# Fitting a nanobody to a Rhodococcus cupin

The starting design is a 119-residue nanobody that lies across strands and loops of its target, a cupin type-2 domain-containing protein from Rhodococcus. Every structure and binding outcome here is computed, not measured.

Target sequence: MHGLDFETGRVEFDPLVDTGEFAPHHKGWIEHVTIECGELEIALEGHSYYLGEGDALYFESDVTHAFRNPGRVMTVAYIVMSGGRQLL

Starting nanobody: QVQLQESGGGLVQAGGSLRLSCAASGTILSNNPMGWYRQAPGKQREWVAGINYDGRTAYADFVKGRFTISRDNAKNTVFLQMNSLKPEDTAVYYCNRNMARGRNREYPWGKGTQVTVSS

The two are predicted to dock like this:
């Protein structure tokens, strides 16, 4: 195996959802979030980033993080998580 | 282990009302946004309504104005008041925490409660 580690997935965030804090991933992990529709709040170490349709955010996910849908419509996002040796 | 019990379903004529209850063991209700979902035969489960821990509510377009979600934290219970029921509302209704499907592991679903609306 060539040591490539990444995951990609489509995530549906119910209106008003608050995922709560995720534990930090291992050092070197990153997440790239792209919003297809709706809006999403991404909290990183207590600081919030607000994304709307077509927005994207790239962040190192070795810190505490959480996702919230502050809106009243479903949010659809695509999240790529990667780490280890052959990063994207 | 968290368990969810839905109740209050039944057979009702169109235009009638039902009140669904969701009892949860553990602390799931007081610390989480909660929602109601429904699934008709041969269809995917769909979100119906949600309530946040601060009391804010949201509703799917197809039920807004007819349904009201509420919670009673002292009883560890979430309710769905369903008025002006239509045959299209026929489904098994489930409660659960609101979810980021595809990111969070889903909490186990209860058995649900059958709502049948006759025309």
């Amino acid at each position: 195996m060539h040591g490539l580690d990444f995951e990609t997935g489509r995530v549906e965030f119910d209106p008003l959802v608050d995922t709560g804090e995720f534990a930090p991933h291992h050092k070197g992990w990153i997440e790239h979030v792209t919003i297809e529709c709706g809006e999403l709040e991404i909290a990183l170490e207590g600081h919030s980033y607000y994304l709307g349709e077509g927005d994207a955010l790239y962040f190192e996910s070795d810190v505490t993080h959480a996702f919230r849908n502050p809106g009243r419509v479903m949010t659809v996002a695509y999240i790529v998580m990667s780490g280890g040796r052959q990063l994207l | 282990q968290v368990q969810l019990q839905e109740s209050g379903g039944g057979l009702v004529q169109a235009g009638g009302s039902l009140r669904l209850s969701c009892a949860a063991s553990g602390t799931i209700l007081s610390n989480n946004p909660m929602g109601w979902y429904r699934q008709a035969p041969g269809k995917q489960r769909e979100w119906v309504a949600g309530i946040n821990y601060d009391g804010r509510t949201a509703y799917a377009d197809f039920v807004k104005g007819r349904f009201t979600i509420s919670r009673d934290n002292a009883k560890n219970t979430v309710f769905l008041q369903m008025n002006s029921l239509k045959p299209e509302d026929t489904a098994v209704y489930y409660c659960n925490r609101n979810m980021a499907r595809g990111r969070n592991r889903e909490y186990p679903w209860g058995k649900g409660t059958q709502v049948t609306v006759s025309s």

Numbering is sequential along each chain, not by an antibody scheme. In the binder's CDR3 loop, Met99 and Arg101 pair backbone to backbone with target Asp14 and Glu12, while Arg103 reaches a largely hydrophobic patch around target Phe22. CDR2 lies against target Leu16 and Arg72, and the binder's framework residues Tyr37 and Trp47 meet target Asp14.

Each mutant changes the binder and is compared with the parent sequence, the best design so far.

## 1. A58S+A100Y

Binder Ala58 rests against target Leu16 and Arg72, and Ala100 against target Phe13. Does A58S+A100Y strengthen the predicted hold on the target?

No, predicted binding gets far weaker, and no reliable pose emerges. Tyrosine may be too large for the alanine's space, though either mutation could be responsible.

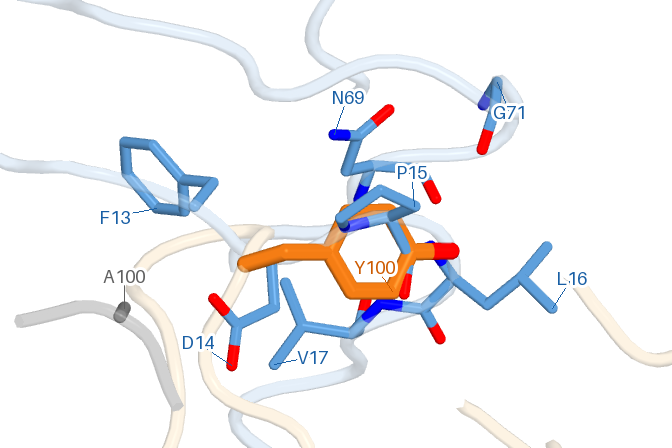
A100Y is overlaid on the parent's pose near target Phe13, with the old side chain gray, the new one orange and target residues blue. In every panel, a dashed line is a polar contact in that particular model; only those that persist from model to model count as bonds in the text.

## 2. P33M+N52Y+T57V

Binder Pro33 contacts target Val17, Asn52 grazes target Leu16, and the Thr57 backbone hydrogen-bonds to target Arg72. Does P33M+N52Y+T57V leave predicted binding better or worse?

Far worse, and the binder cannot be placed with confidence. The two larger side chains may crowd the target loop.

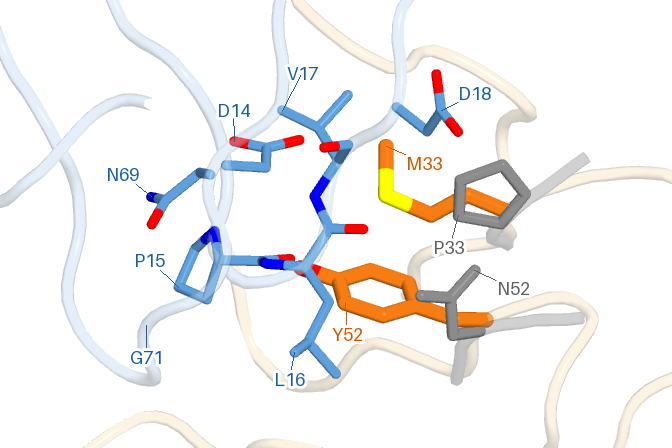
P33M+N52Y is overlaid on the parent's pose near target Leu16 and Val17.

## 3. T57I+R101L

Binder Thr57 bonds to target Arg72, while Arg101 forms salt bridges with target Glu12 and Asp14. Would T57I+R101L hurt the modelled grip?

Yes, severely, leaving no dependable pose. Leucine cannot pair with acidic side chains, a plausible part of the loss.

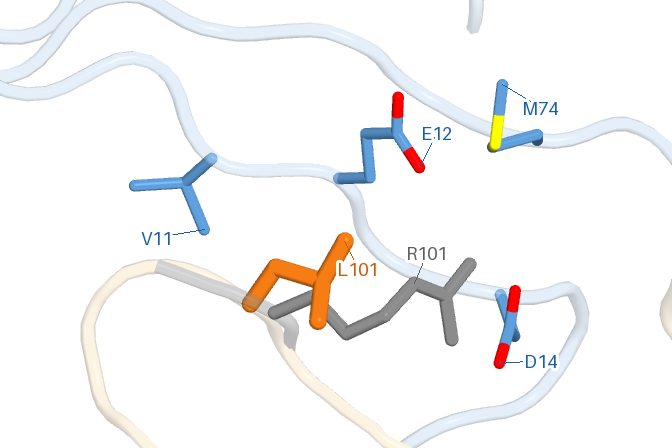
R101L is shown with target Glu12 and Asp14.

## 4. T57P+A58E+M99H

Binder Thr57 and Ala58 meet target Arg72, and the Met99 backbone bonds to target Asp14. Does T57P+A58E+M99H strengthen predicted binding?

No, it is predicted to be much weaker, with the pose uncertain. Proline may distort the backbone facing target Arg72, but its effect is not isolated.

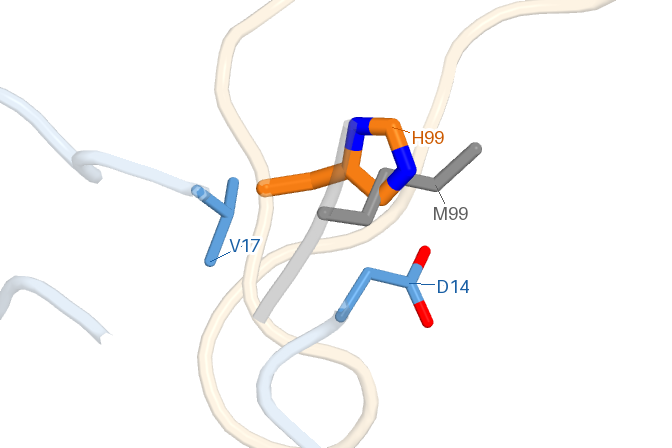
M99H is shown with target Asp14 and Val17.

## 5. N52Q+Y53P+R97I

Binder Tyr53 hydrogen-bonds to target Asp18. Asn52 brushes target Leu16, and Arg97 skims target Asp18 and Thr19. Is computed binding better or worse with N52Q+Y53P+R97I?

Much worse, with no trustworthy placement. Removing a hydroxyl and a positive charge near target Asp18 may leave that acid poorly partnered.

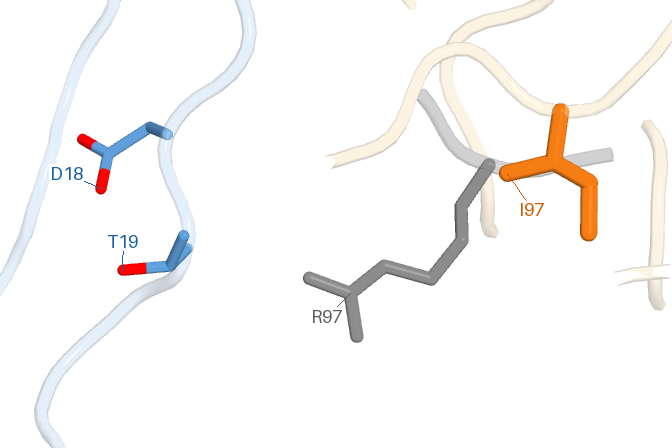
R97I is shown with target Asp18 and Thr19.

## 6. P33M+R101S

Binder Pro33 sits on target Val17, and Arg101 bridges target Glu12 and Asp14. Would P33M+R101S hurt the predicted grip?

Yes, greatly, and the pose is unresolved. Serine is short and neutral, so losing the arginine's charge is again a suspect.

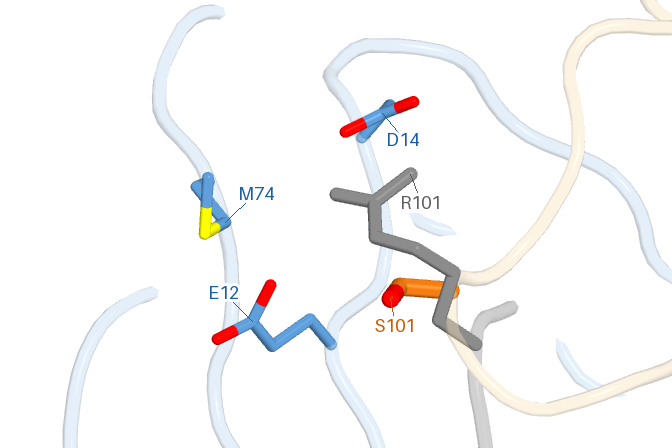
R101S is shown with target Glu12 and Asp14.

## 7. Y53N+A58I

Binder Tyr53 bonds to target Asp18, and Ala58 nestles against target Leu16 and Arg72. Does Y53N+A58I tighten the modelled hold?

No, predicted binding falls sharply, without a convincing pose. Asparagine may lack the tyrosine's reach, or branched isoleucine may fit badly.

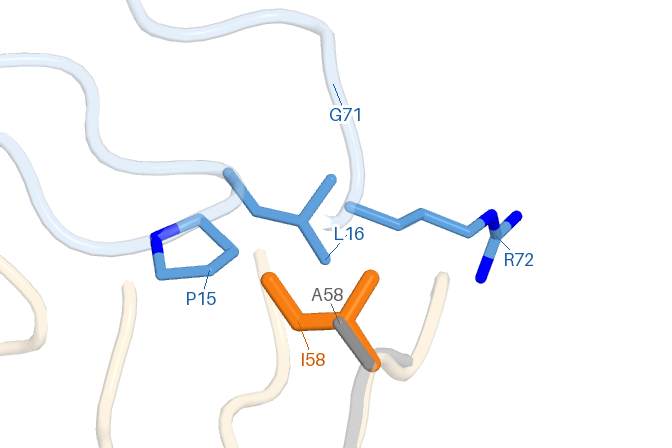
A58I is overlaid on the parent's pose near target Leu16 and Arg72.

## 8. A58F+A100T+R103I

Binder Ala58 touches target Leu16 and Arg72, and Ala100 touches target Phe13. Binder Arg103 lies along target Val11, Phe22 and Phe67 and bonds to Glu31 and His65. Does A58F+A100T+R103I leave predicted binding better or worse?

Far worse, with no reliable arrangement. Isoleucine cannot make the arginine's polar bonds, and enlarging both alanines may add crowding.

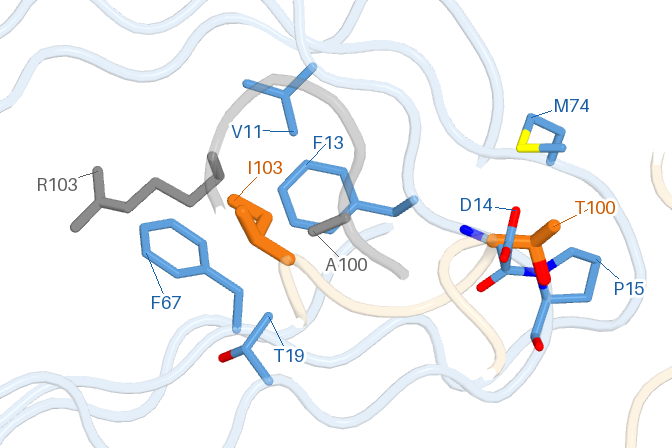
A100T+R103I is overlaid on the parent's pose near target Val11, Phe13 and Phe67.

## 9. R56E+R103Y

Binder Arg56 leans on target Leu16. In the hydrophobic patch, Arg103 makes a salt bridge to target Glu31 and a hydrogen bond to His65. Would R56E+R103Y hurt the predicted grip?

No, it is predicted to improve it, and this mutant replaces the starting design as the parent sequence. Glu56 forms a salt bridge with target Arg72. Tyr103 keeps the hydrophobic contacts, adds target Ile79 and Met81, and hydrogen-bonds to Glu31 and His65. A ring with a polar tip seems to suit this mixed patch, though the new charge pair could also explain the gain.

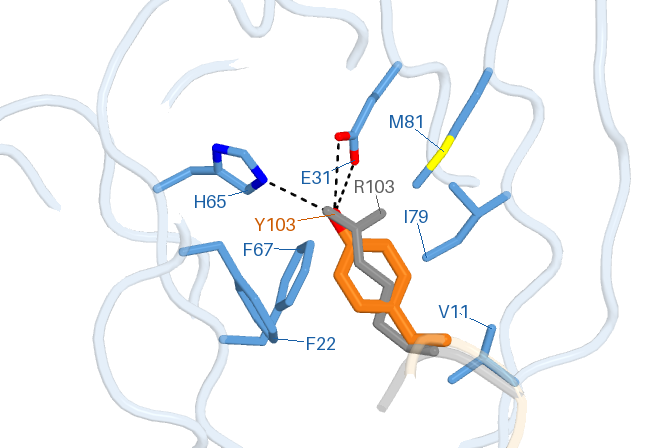
R103Y is shown with target Phe22, Glu31, His65, Phe67 and Ile79.

## 10. G50W+Y107H

Binder Gly50 only grazes target Leu16, as Tyr107 does target Thr19. Does G50W+Y107H strengthen computed binding?

No, computed binding becomes far weaker, and the pose is uncertain. There may be no room for tryptophan in the glycine's place.

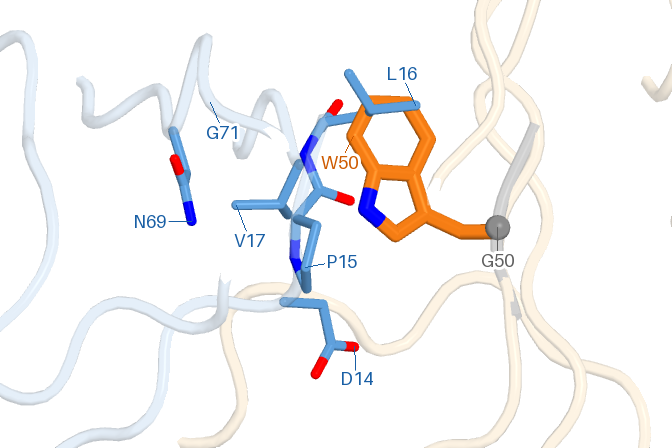
G50W is overlaid on the parent's pose near target Pro15 and Leu16.

## 11. Y53M+T57V+Y103P

Binder Tyr53 bonds to target Asp18, Thr57 bonds to target Arg72, and Tyr103 occupies the hydrophobic patch. Is predicted binding better or worse with Y53M+T57V+Y103P?

Worse. Met53 touches target Asp18 without a hydrogen bond, Val57 loses the backbone bond, and binder Glu56 loses its salt bridge. Pro103 contacts only target Gly9, so leaving the patch probably contributes.

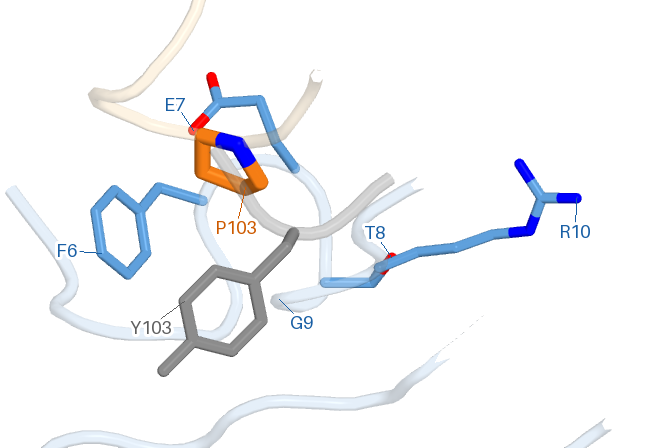
Y103P is shown near target Gly9 and Arg10, with the parent overlaid on the new pose.

## 12. T57S+R101Y+Y107Q

Binder Thr57 bonds to target Arg72, Arg101 pairs with target Glu12 and Asp14, and Tyr107 brushes target Thr19. Would T57S+R101Y+Y107Q hurt the modelled grip?

Yes, by a wide margin. Tyr101 keeps the backbone pairing and packing with target Glu12 but loses both salt bridges, a likely cost. Ser57 also drops the bond to target Arg72, and binder Gln107 makes no lasting contact.

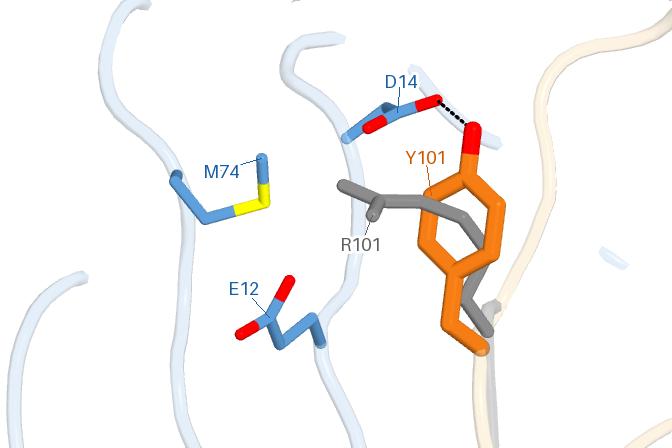
R101Y is shown with target Glu12, Asp14 and Met74.

## 13. G50M+M99F

Binder Gly50 skims target Leu16, and Met99 bonds through its backbone to target Asp14. Does G50M+M99F strengthen the predicted hold?

No, predicted binding gets weaker. Met50 now presses on target Leu16, and Phe99 on target Val17 and Thr19. However, one bond to target Asp14 disappears, along with binder Glu56's salt bridge and Trp47's contact with target Met74. The added bulk may shift the binder away from more useful contacts.

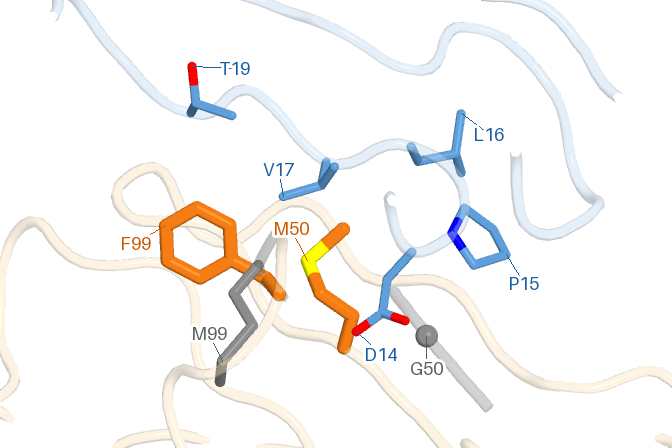
G50M+M99F is shown with target Asp14, Leu16, Val17 and Thr19.

## 14. P33S+I51F

In the parent sequence, Pro33 contacts target Leu16 and Val17, while Ile51 hardly reaches Leu16. Does P33S+I51F leave predicted binding better or worse?

Neither; it looks about equal, and the parent sequence stays. Ser33 hydrogen-bonds to the backbone of target Leu16, while binder Phe51 remains peripheral. The new bond may offset lost packing.

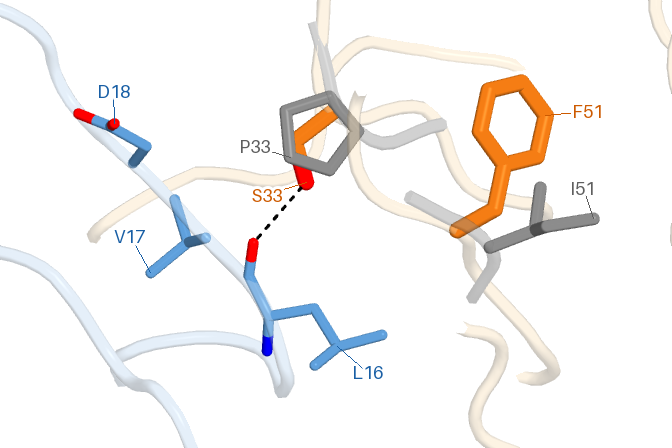
P33S+I51F is shown with target Leu16, Val17 and Asp18.

## 15. G50A+R101K

Binder Gly50 lightly touches target Leu16, and Arg101 bridges target Glu12 and Asp14. Would G50A+R101K hurt the computed grip?

Yes, badly. Lys101 keeps the backbone pairing but makes neither salt bridge, suggesting that arginine's broad, forked tip matters as well as its charge. Ala50 only grazes target Pro15 and Leu16, but binder Pro33, Tyr37 and Trp47 all lose some packing, so it may share the blame.

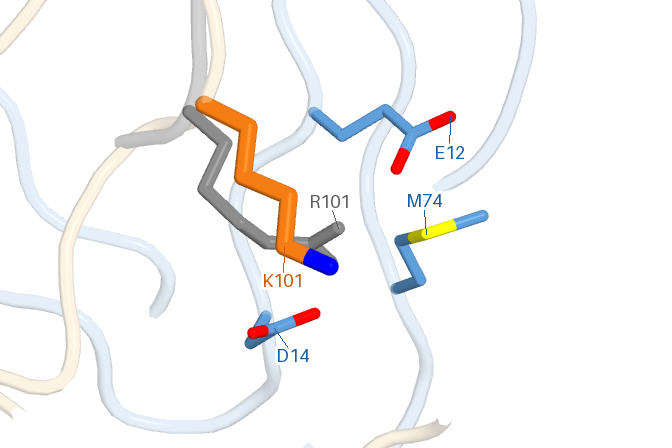
R101K is shown with target Glu12 and Asp14.

## 16. N98L+M99Q+N104E

Binder Asn98 contacts target Asp14 and Val17 and hydrogen-bonds to the Pro15 backbone. Met99 pairs with target Asp14, and Asn104 rests on target Phe22. Does N98L+M99Q+N104E strengthen predicted binding?

Yes, it does, and this mutant becomes the parent sequence. Leu98 gives up the hydrogen bond but adds packing against target Leu16, while binder Gln99 and Glu104 keep their predecessors' contacts. Leucine plausibly suits this nonpolar stretch of loop, although no single mutation can be credited.

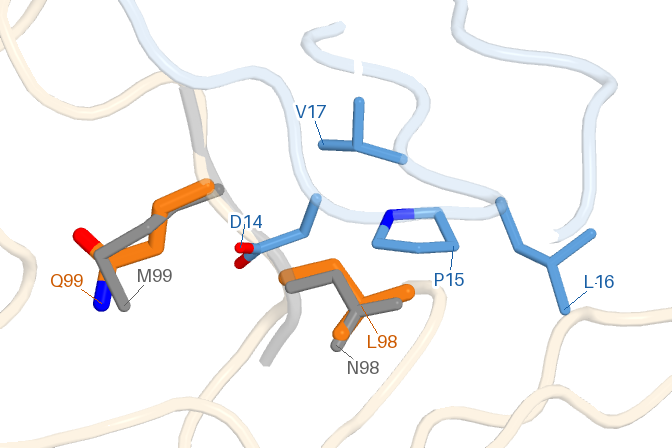
N98L+M99Q is shown with target Asp14, Pro15, Leu16 and Val17.

## 17. P33Y+G102M

Binder Pro33 now only brushes target Leu16 and Asp18, as Gly102 does target Arg10 and Val11. Is modelled binding better or worse with P33Y+G102M?

Worse. Tyr33 gains packing and a hydrogen bond with target Asp18, and binder Met102 stays marginal. These contacts do not explain the decline.

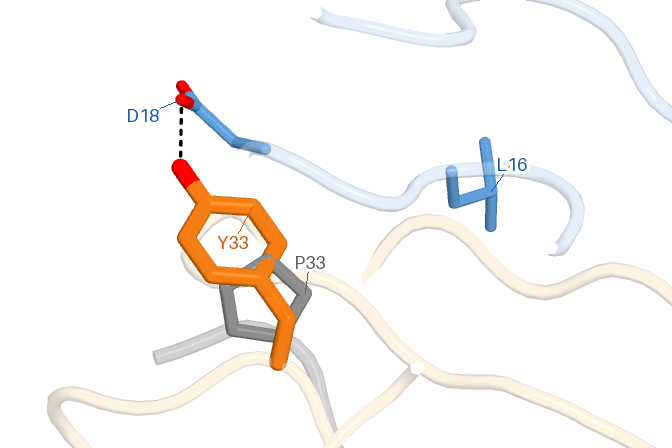
P33Y is shown with target Leu16 and Asp18.

## 18. G50F+L98F+G102A

Binder Leu98 fits against target Asp14, Leu16 and Val17. Gly50 skims target Leu16, and Gly102 skims target Arg10 and Val11. Would G50F+L98F+G102A hurt the predicted grip?

Yes, greatly, and no credible pose remains. Two new rings beside the same target loop may overfill the space.

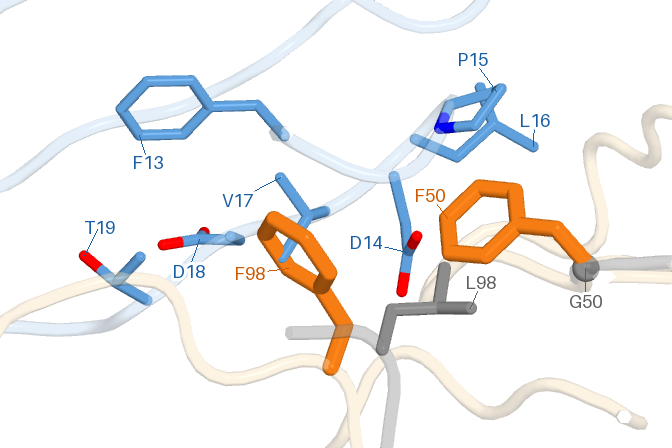
G50F+L98F is overlaid on the parent's pose near target Asp14, Leu16 and Val17.

## 19. P33S+D54E

Binder Pro33 grazes target Leu16 and Asp18, while binder Asp54 has no consistent contact. Does P33S+D54E strengthen the predicted hold?

No, predicted binding stays roughly where it was, and the parent sequence is kept. Ser33 again bonds to the backbone of target Leu16, apparently adding little, and binder Glu54 finds no steady partner.

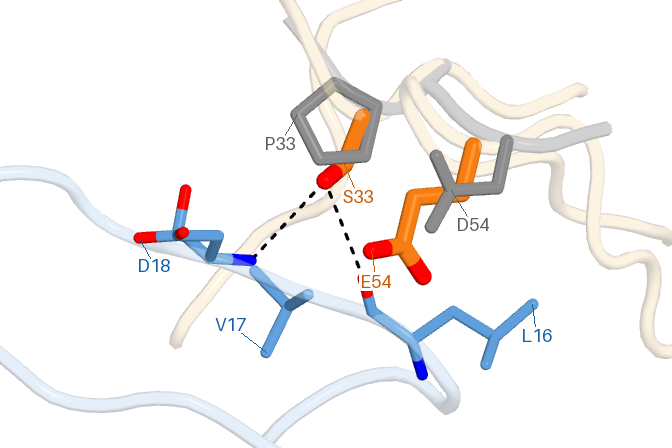
P33S+D54E is shown with target Leu16, Val17 and Asp18.

## What this target wants from a binder

The best design carries R56E+N98L+M99Q+R103Y+N104E, from mutants 9 and 16. It is predicted to bind far better than the start, with moderate confidence in the modelled interface.

Final nanobody: QVQLQESGGGLVQAGGSLRLSCAASGTILSNNPMGWYRQAPGKQREWVAGINYDGETAYADFVKGRFTISRDNAKNTVFLQMNSLKPEDTAVYYCNRLQARGYEREYPWGKGTQVTVSS

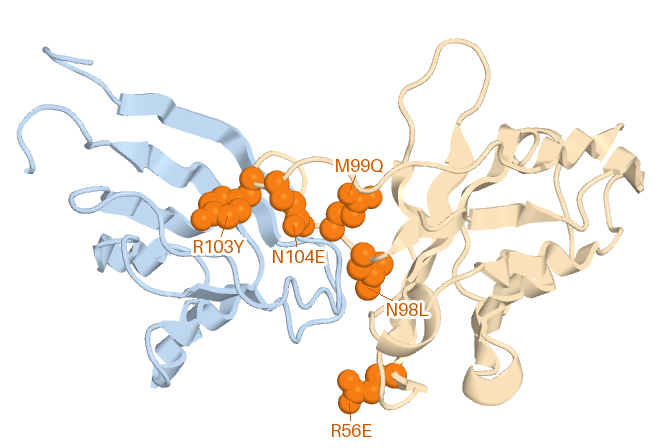
The final complex shows the target in pale blue, the binder in pale orange and the side chains that differ from the start as orange spheres.

The predictions favor a CDR3 whose backbone pairs with target Asp14 and Glu12 at binder positions 99 and 101. They favor arginine at 101 to bridge both acids: every mutant that replaces it, even with lysine, fares far worse. Tyrosine at 103 packs among target Val11, Phe22, Phe67 and Ile79 while hydrogen-bonding to Glu31 and His65, and leucine at 98 offers a medium-sized nonpolar surface to target Leu16 and Val17.

Around that core, the favored design pairs an acid at binder position 56 with target Arg72. It keeps binder Tyr37 and Trp47 against target Asp14, though neither is varied here.

The predictions also favor keeping binder Gly50, Ala58 and Ala100 small, and retaining Tyr53 and Thr57. Every mutant combines mutations, so these preferences are inferences. They argue against new prolines in the contact loops, and against bulk that adds packing at the expense of existing salt bridges and backbone bonds.